# Reading a minibinder's interface with glutathione-dependent peroxiredoxin

A phenylalanine sits among acidic residues in a loop of glutathione-dependent peroxiredoxin, our target. That loop and the nearby helices form the site for a helical, 79-residue minibinder.

Target: MITHIPDMTFKTRVRDDSIGGDNPFTWYDLTTDELFANKKVVVFSLPGAFTPTCSTSHLPRYEALYNEFKALGIDEIVCISVNDAFVMYQWGLKQNRENVFLLPDGNGEFTRKMGMLVDKSNVGFGMRSWRYSMVVDNKEVKKVFKEADFGDNCPIDPFEVSDADTMLAYLKSNA

Starting binder: QKRSEENREEIEALEFRLARRRKRLERIAEEIREAAEKIREGGGSEEDRKELLFLLYLYPGVRREAKEIARELEEAKAQ

All structures here are computer models, and every effect on binding is predicted from them rather than measured.

Initially, binder helix 1 offers arginines to the target's loop at Phe159, Glu160 and Asp163, while helix 2 lies against the target helix running from Asp165 to Ser173. Each candidate alters the working design, meaning the best so far. Substitutions always refer to the binder.

## Candidate 1

Problem: What does F54L/L58I do to helix 2?

Solution: The pair is predicted to diminish binding. Originally, Phe54 packs against target Phe145, Thr166, Ala169 and Tyr170, and Leu58 against Thr166. The candidate has no reliable placement, and we cannot separate the two effects.

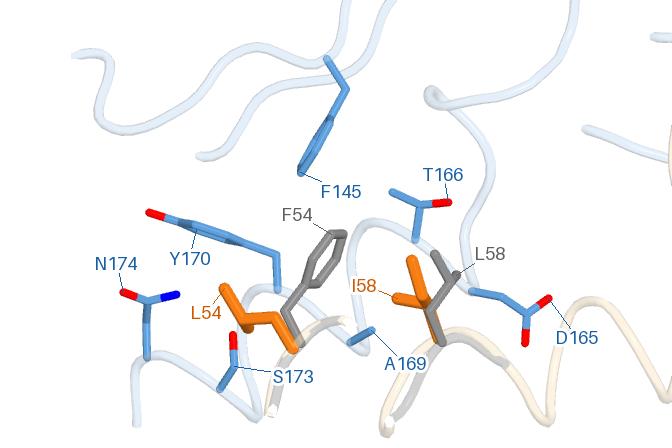
F54L/L58I overlaid on the earlier pose near Thr166, Ala169 and Tyr170, with old side chains gray, new ones orange and target residues blue. Each close-up shows one of several predicted models, with close polar atoms joined by dashes; only those that persist from model to model count as bonds in the text.

## Candidate 2

Problem: How does Y57W, a larger ring in helix 2, fare?

Solution: It is expected to hurt. Tyr57 rests on target Ala169, Lys172 and Ser173, whereas tryptophan leaves the binding mode uncertain. Its bulk may fit that surface poorly.

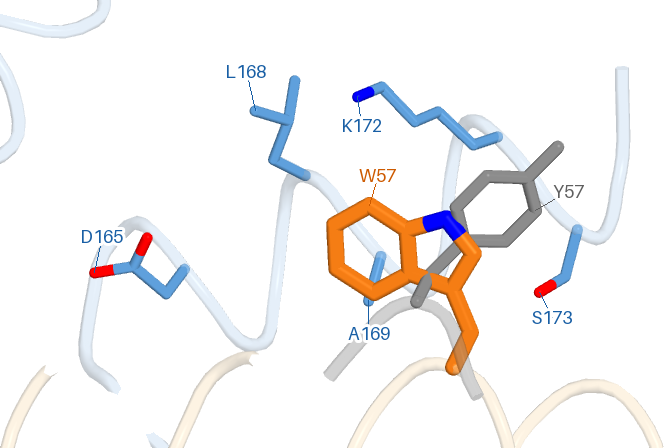
Y57W beside target Ala169, Lys172 and Ser173.

## Candidate 3

Problem: What about F54L alone?

Solution: This is predicted to diminish binding, and no dependable pose emerges. Leucine is still hydrophobic, so the patch around target Tyr170 probably needs the size or flat shape of the ring too.

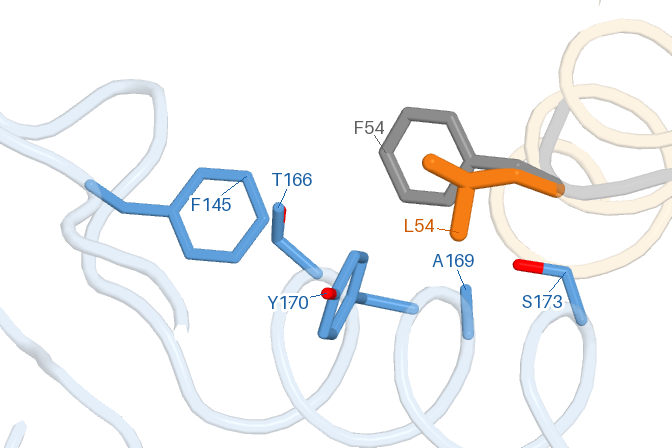
F54L overlaid on the earlier pose near target Phe145 and Tyr170.

## Candidate 4

Problem: What if F54D puts a charge there?

Solution: We expect it to hurt binding. Packing on the target helix gives way to an uncertain arrangement, plausibly because aspartate is short and costly to strip of water.

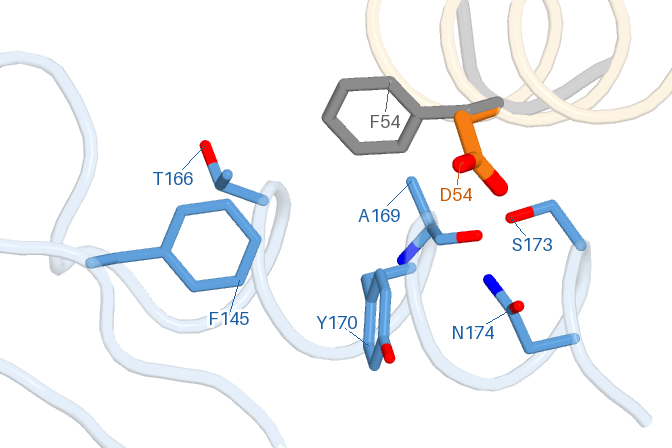
F54D overlaid on the earlier pose near target Ala169 and Tyr170.

## Candidate 5

Problem: What follows from K50F in helix 2?

Solution: The substitution is predicted to diminish binding. Lys50 only grazes target Ser173 and Asn174, yet phenylalanine leaves no trustworthy pose. Such faint contacts do not explain the loss.

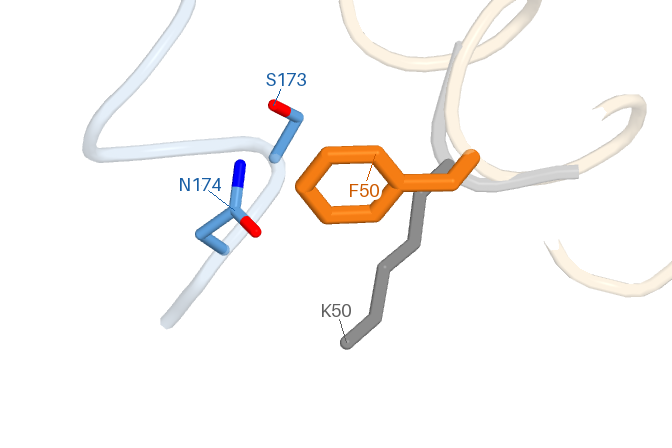
K50F overlaid on the earlier pose near target Ser173 and Asn174.

## Candidate 6

Problem: How does helix 2 respond to F54P/L58A?

Solution: Together they are expected to hurt, and the binder cannot be placed with confidence. Both side chains that met target Thr166 shrink, and proline may also distort the helix.

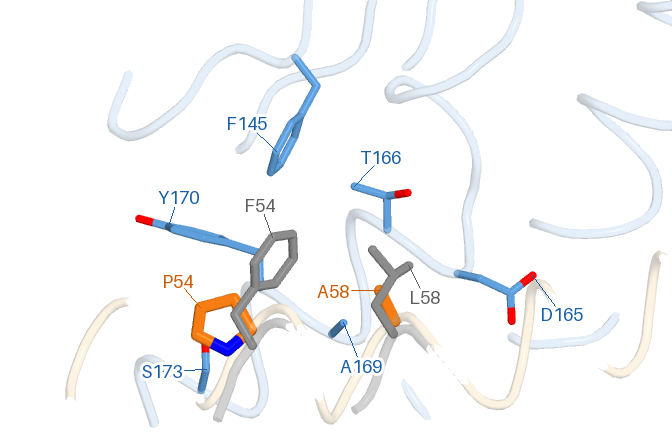
F54P/L58A overlaid on the earlier pose near target Thr166 and Tyr170.

## Candidate 7

Problem: What does L53I, an exchange of isomers in helix 2, do?

Solution: It is predicted to boost binding greatly and joins the working design. Either residue packs on target Ser173, so local contacts do not explain the gain. Elsewhere, binder Arg20 gains a hydrogen bond to the Phe159 backbone, the backbone of binder Gly61 gains one to target Arg61, and binder Arg24 stops packing on Glu160. Isoleucine's branching may subtly reseat the binder.

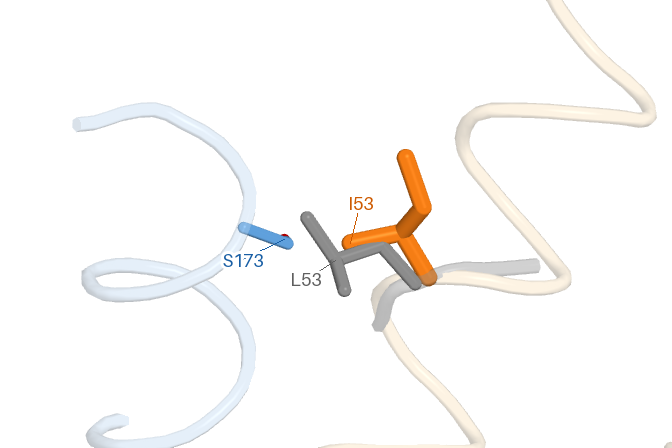
L53I beside target Ser173.

## Candidate 8

Problem: With Ile53 present, how does F54T fare?

Solution: It is expected to hurt badly. Phe54 now covers target Thr166, Ala169 and Tyr170, while threonine yields no convincing pose. It is probably too small and polar for that patch.

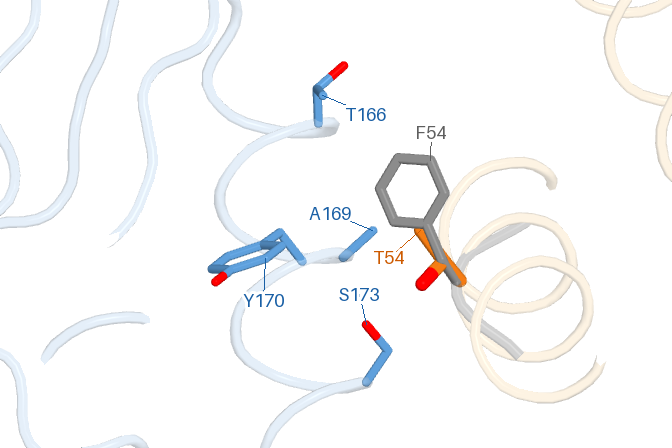
F54T overlaid on the earlier pose near target Thr166, Ala169 and Tyr170.

## Candidate 9

Problem: What happens when G61V adds a side chain to helix 2?

Solution: Binding is predicted to diminish sharply. Glycine's backbone hydrogen bond to target Arg61 disappears, and valine merely brushes Asp165. Binder Phe54 regains Phe145, but Tyr57 loses Ala169, Leu58 loses Asp165, and Arg20 loses its bond to Phe159. Glycine seems to permit a close approach that valine obstructs.

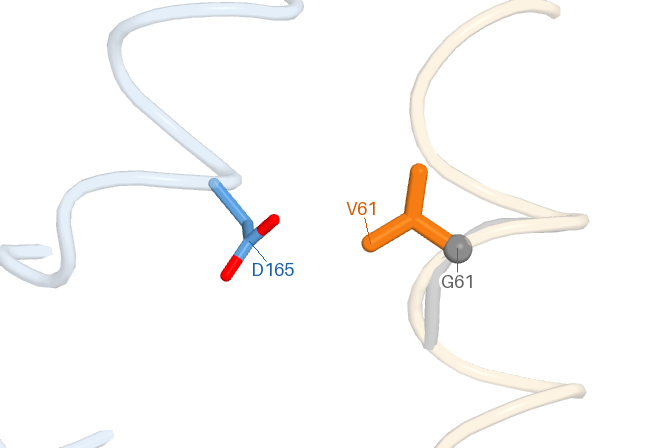
G61V near target Asp165, with the old binder overlaid on the new pose.

## Candidate 10

Problem: What does R20E/L58I, spanning both helices, do?

Solution: We expect the pair to hurt greatly. Arg20 had engaged target Phe159, and Leu58 had packed on Asp165, Thr166 and Ala169, but now no pose is credible. The acidic loop may repel glutamate, or isoleucine may fit poorly.

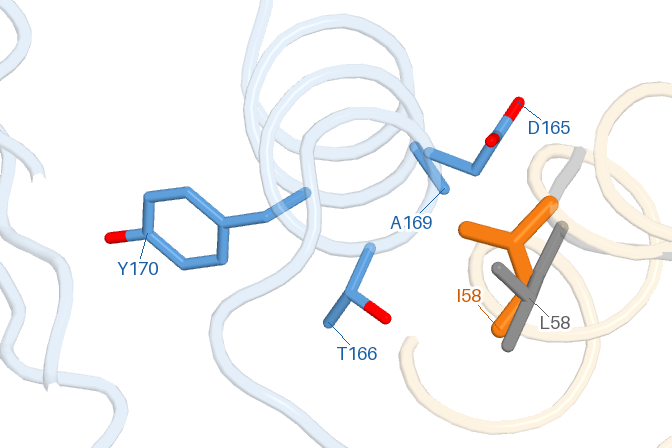
L58I overlaid on the earlier pose near target Asp165, Thr166 and Ala169.

## Candidate 11

Problem: How does E65H in helix 2 affect binding?

Solution: It is expected to help, and we carry it forward. Glu65 packed on target Arg61 but lay near the negative Asp165. Histidine keeps the packing without that like charge, and binder Arg64 no longer sits close to target Arg61. Reduced repulsion is a likely explanation.

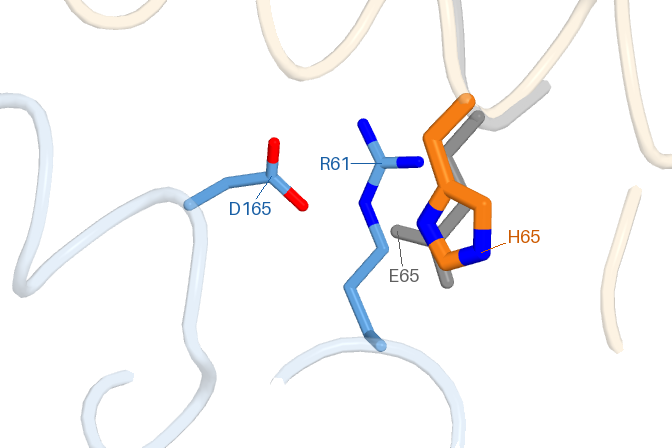
E65H with target Arg61 and Asp165.

## Candidate 12

Problem: What comes of R20Q in helix 1?

Solution: Predicted binding is essentially unchanged, so Arg20 stays. Arginine packs on target Phe159 and hydrogen-bonds to its backbone, while glutamine makes no lasting contact. Those interactions appear dispensable here.

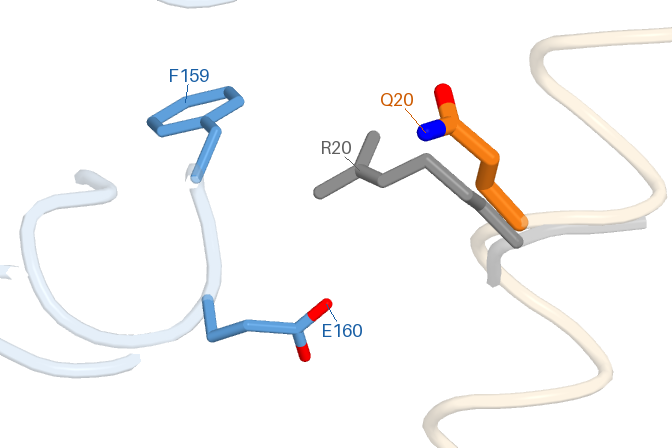
R20Q near target Phe159 and Glu160.

## Candidate 13

Problem: What does R17F/Y57D do?

Solution: The combination is predicted to diminish binding. In helix 1, Arg17 packed on target Thr56 and bonded to its backbone, whereas phenylalanine packs on Ser57 and Phe159. Aspartate keeps Tyr57's contact with Ala169 but loses Lys172 and Ser173, and binder Arg64 again nears target Arg61. The lost tyrosine packing may matter, though neither substitution is tested alone.

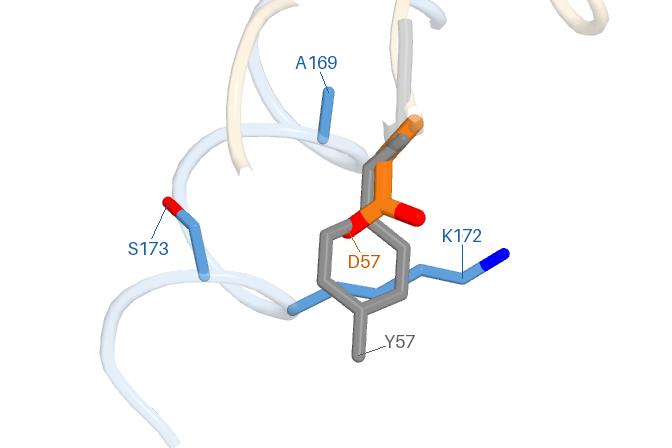
Y57D beside target Ala169, Lys172 and Ser173.

## Candidate 14

Problem: How does K50R, which preserves charge, compare?

Solution: It is expected to make little difference and is not kept. Lys50 has no stable target contact, and arginine only skims Asn174, while binder Arg64 approaches target Arg61. Position 50 seems to contribute little directly.

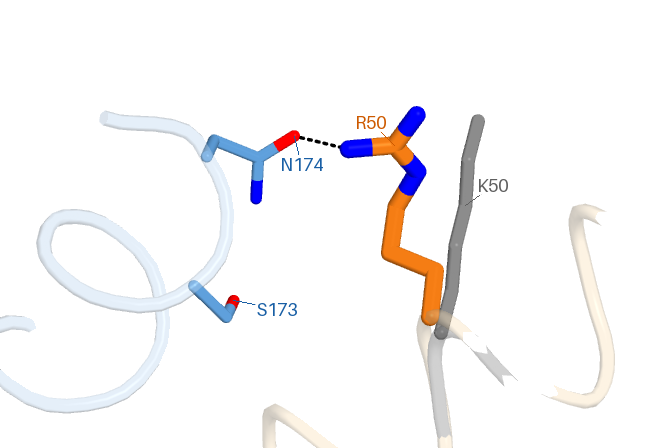
K50R near target Ser173 and Asn174.

## Candidate 15

Problem: What about the long side chain of F54R?

Solution: This is predicted to diminish binding severely, leaving the pose unresolved. Flexible, charged arginine apparently cannot reproduce the ring's fit against target Thr166, Ala169 and Tyr170.

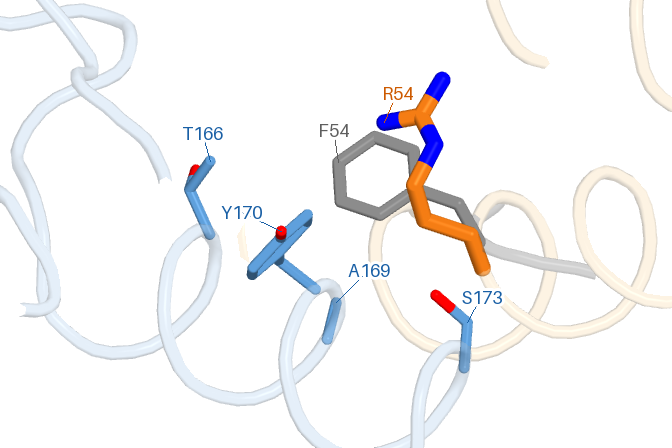
F54R overlaid on the earlier pose near target Thr166, Ala169 and Tyr170.

## Candidate 16

Problem: What does R17A/R24K do to helix 1?

Solution: The pair is predicted to boost binding, and both enter the working design. Alanine gives up Arg17's hydrogen bond and packing at target Thr56, only brushing Thr56 and Ser57. Arg24 had been grazing Glu160 and Thr166, whereas lysine hydrogen-bonds to the Glu160 backbone.

Binder Arg20 moves its backbone bond from Phe159 to Asp157, and His65 gains packing on Ser57, although Arg64 is again near target Arg61. Helix 1 may sit better against the loop, but we cannot credit either substitution alone.

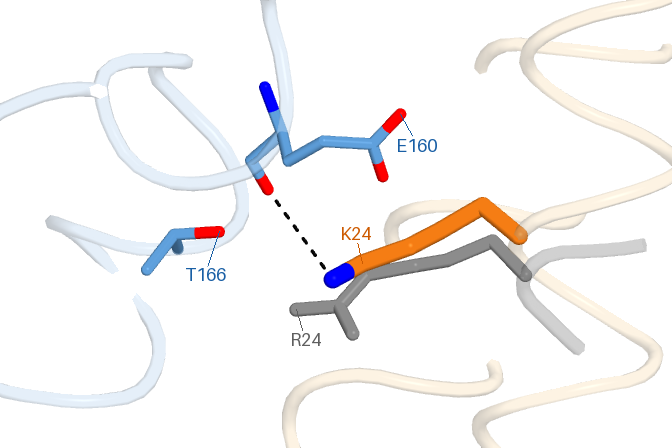
R24K with target Glu160 and Thr166.

## Candidate 17

Problem: What if V62T adds a hydroxyl to helix 2?

Solution: We expect about the same binding, so Val62 remains. Both residues make only glancing contact with target Asp165. Binder Arg21 gains packing on Phe159, and Lys24 gains a salt bridge to Asp163 and a hydrogen bond to Thr166, yet these bring no clear predicted benefit.

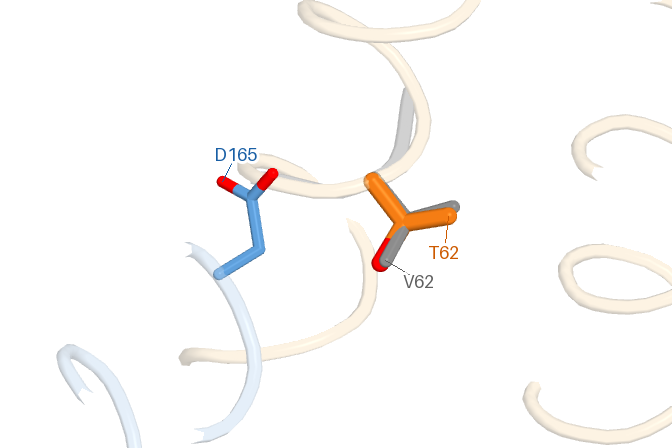
V62T near target Asp165.

## Candidate 18

Problem: How does the polar pair F54S/L58K fare?

Solution: It is expected to hurt greatly. Phe54 and Leu58 together covered target Asp165, Thr166, Ala169 and Tyr170, and their replacements give no reliable pose. Losing this hydrophobic packing probably outweighs any attraction between lysine and Asp165.

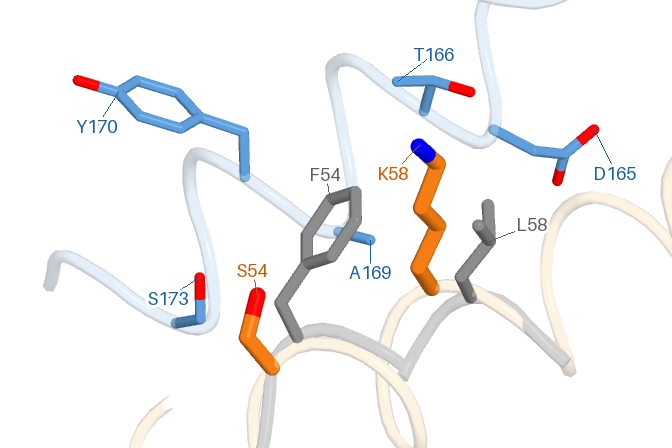
F54S/L58K overlaid on the earlier pose near target Asp165, Thr166, Ala169 and Tyr170.

## What the target asks of a binder

The best design overall carries R17A/R24K/L53I/E65H. It has a confidently modelled interface and is predicted to bind far better than the start.

Final binder: QKRSEENREEIEALEFALARRRKKLERIAEEIREAAEKIREGGGSEEDRKELIFLLYLYPGVRRHAKEIARELEEAKAQ

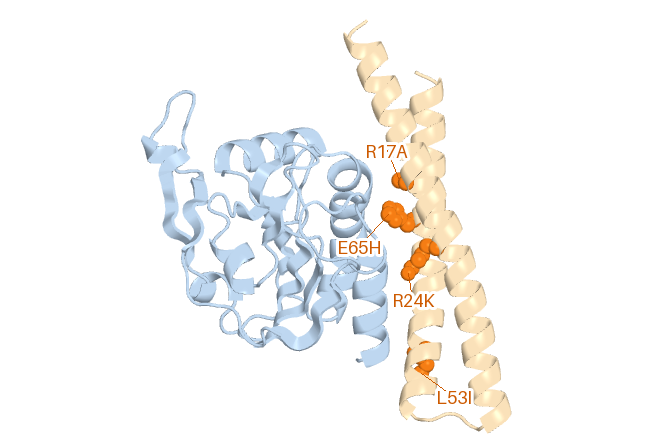
The final complex, with the target pale blue, the binder pale orange and side chains that differ from the start as orange spheres.

Against the target helix from Asp165 to Ser173, the predictions favor a hydrophobic face on binder helix 2: Ile53 on Ser173, Phe54 on Thr166, Ala169 and Tyr170, and Tyr57 on Ala169, Lys172 and Ser173. Leu58 completes that face, although it is never varied alone. Near target Arg61 and Asp165, they favor glycine at binder position 61 and histidine over glutamate at 65.

Toward the acidic loop, the favored design offers positive side chains from helix 1, alongside a small Ala17. Arg21 forms a salt bridge with Asp163 and Arg27 with Glu160, while Lys24 bonds to the Glu160 backbone. Arg20 reaches Asp157 and Phe159, though glutamine does about as well where tested.

Above all, the predictions argue against replacing Phe54, since every candidate that does so fares worse. They also disfavor tryptophan at 57, phenylalanine at 50, and valine at 61, where the binder seems to need room to approach.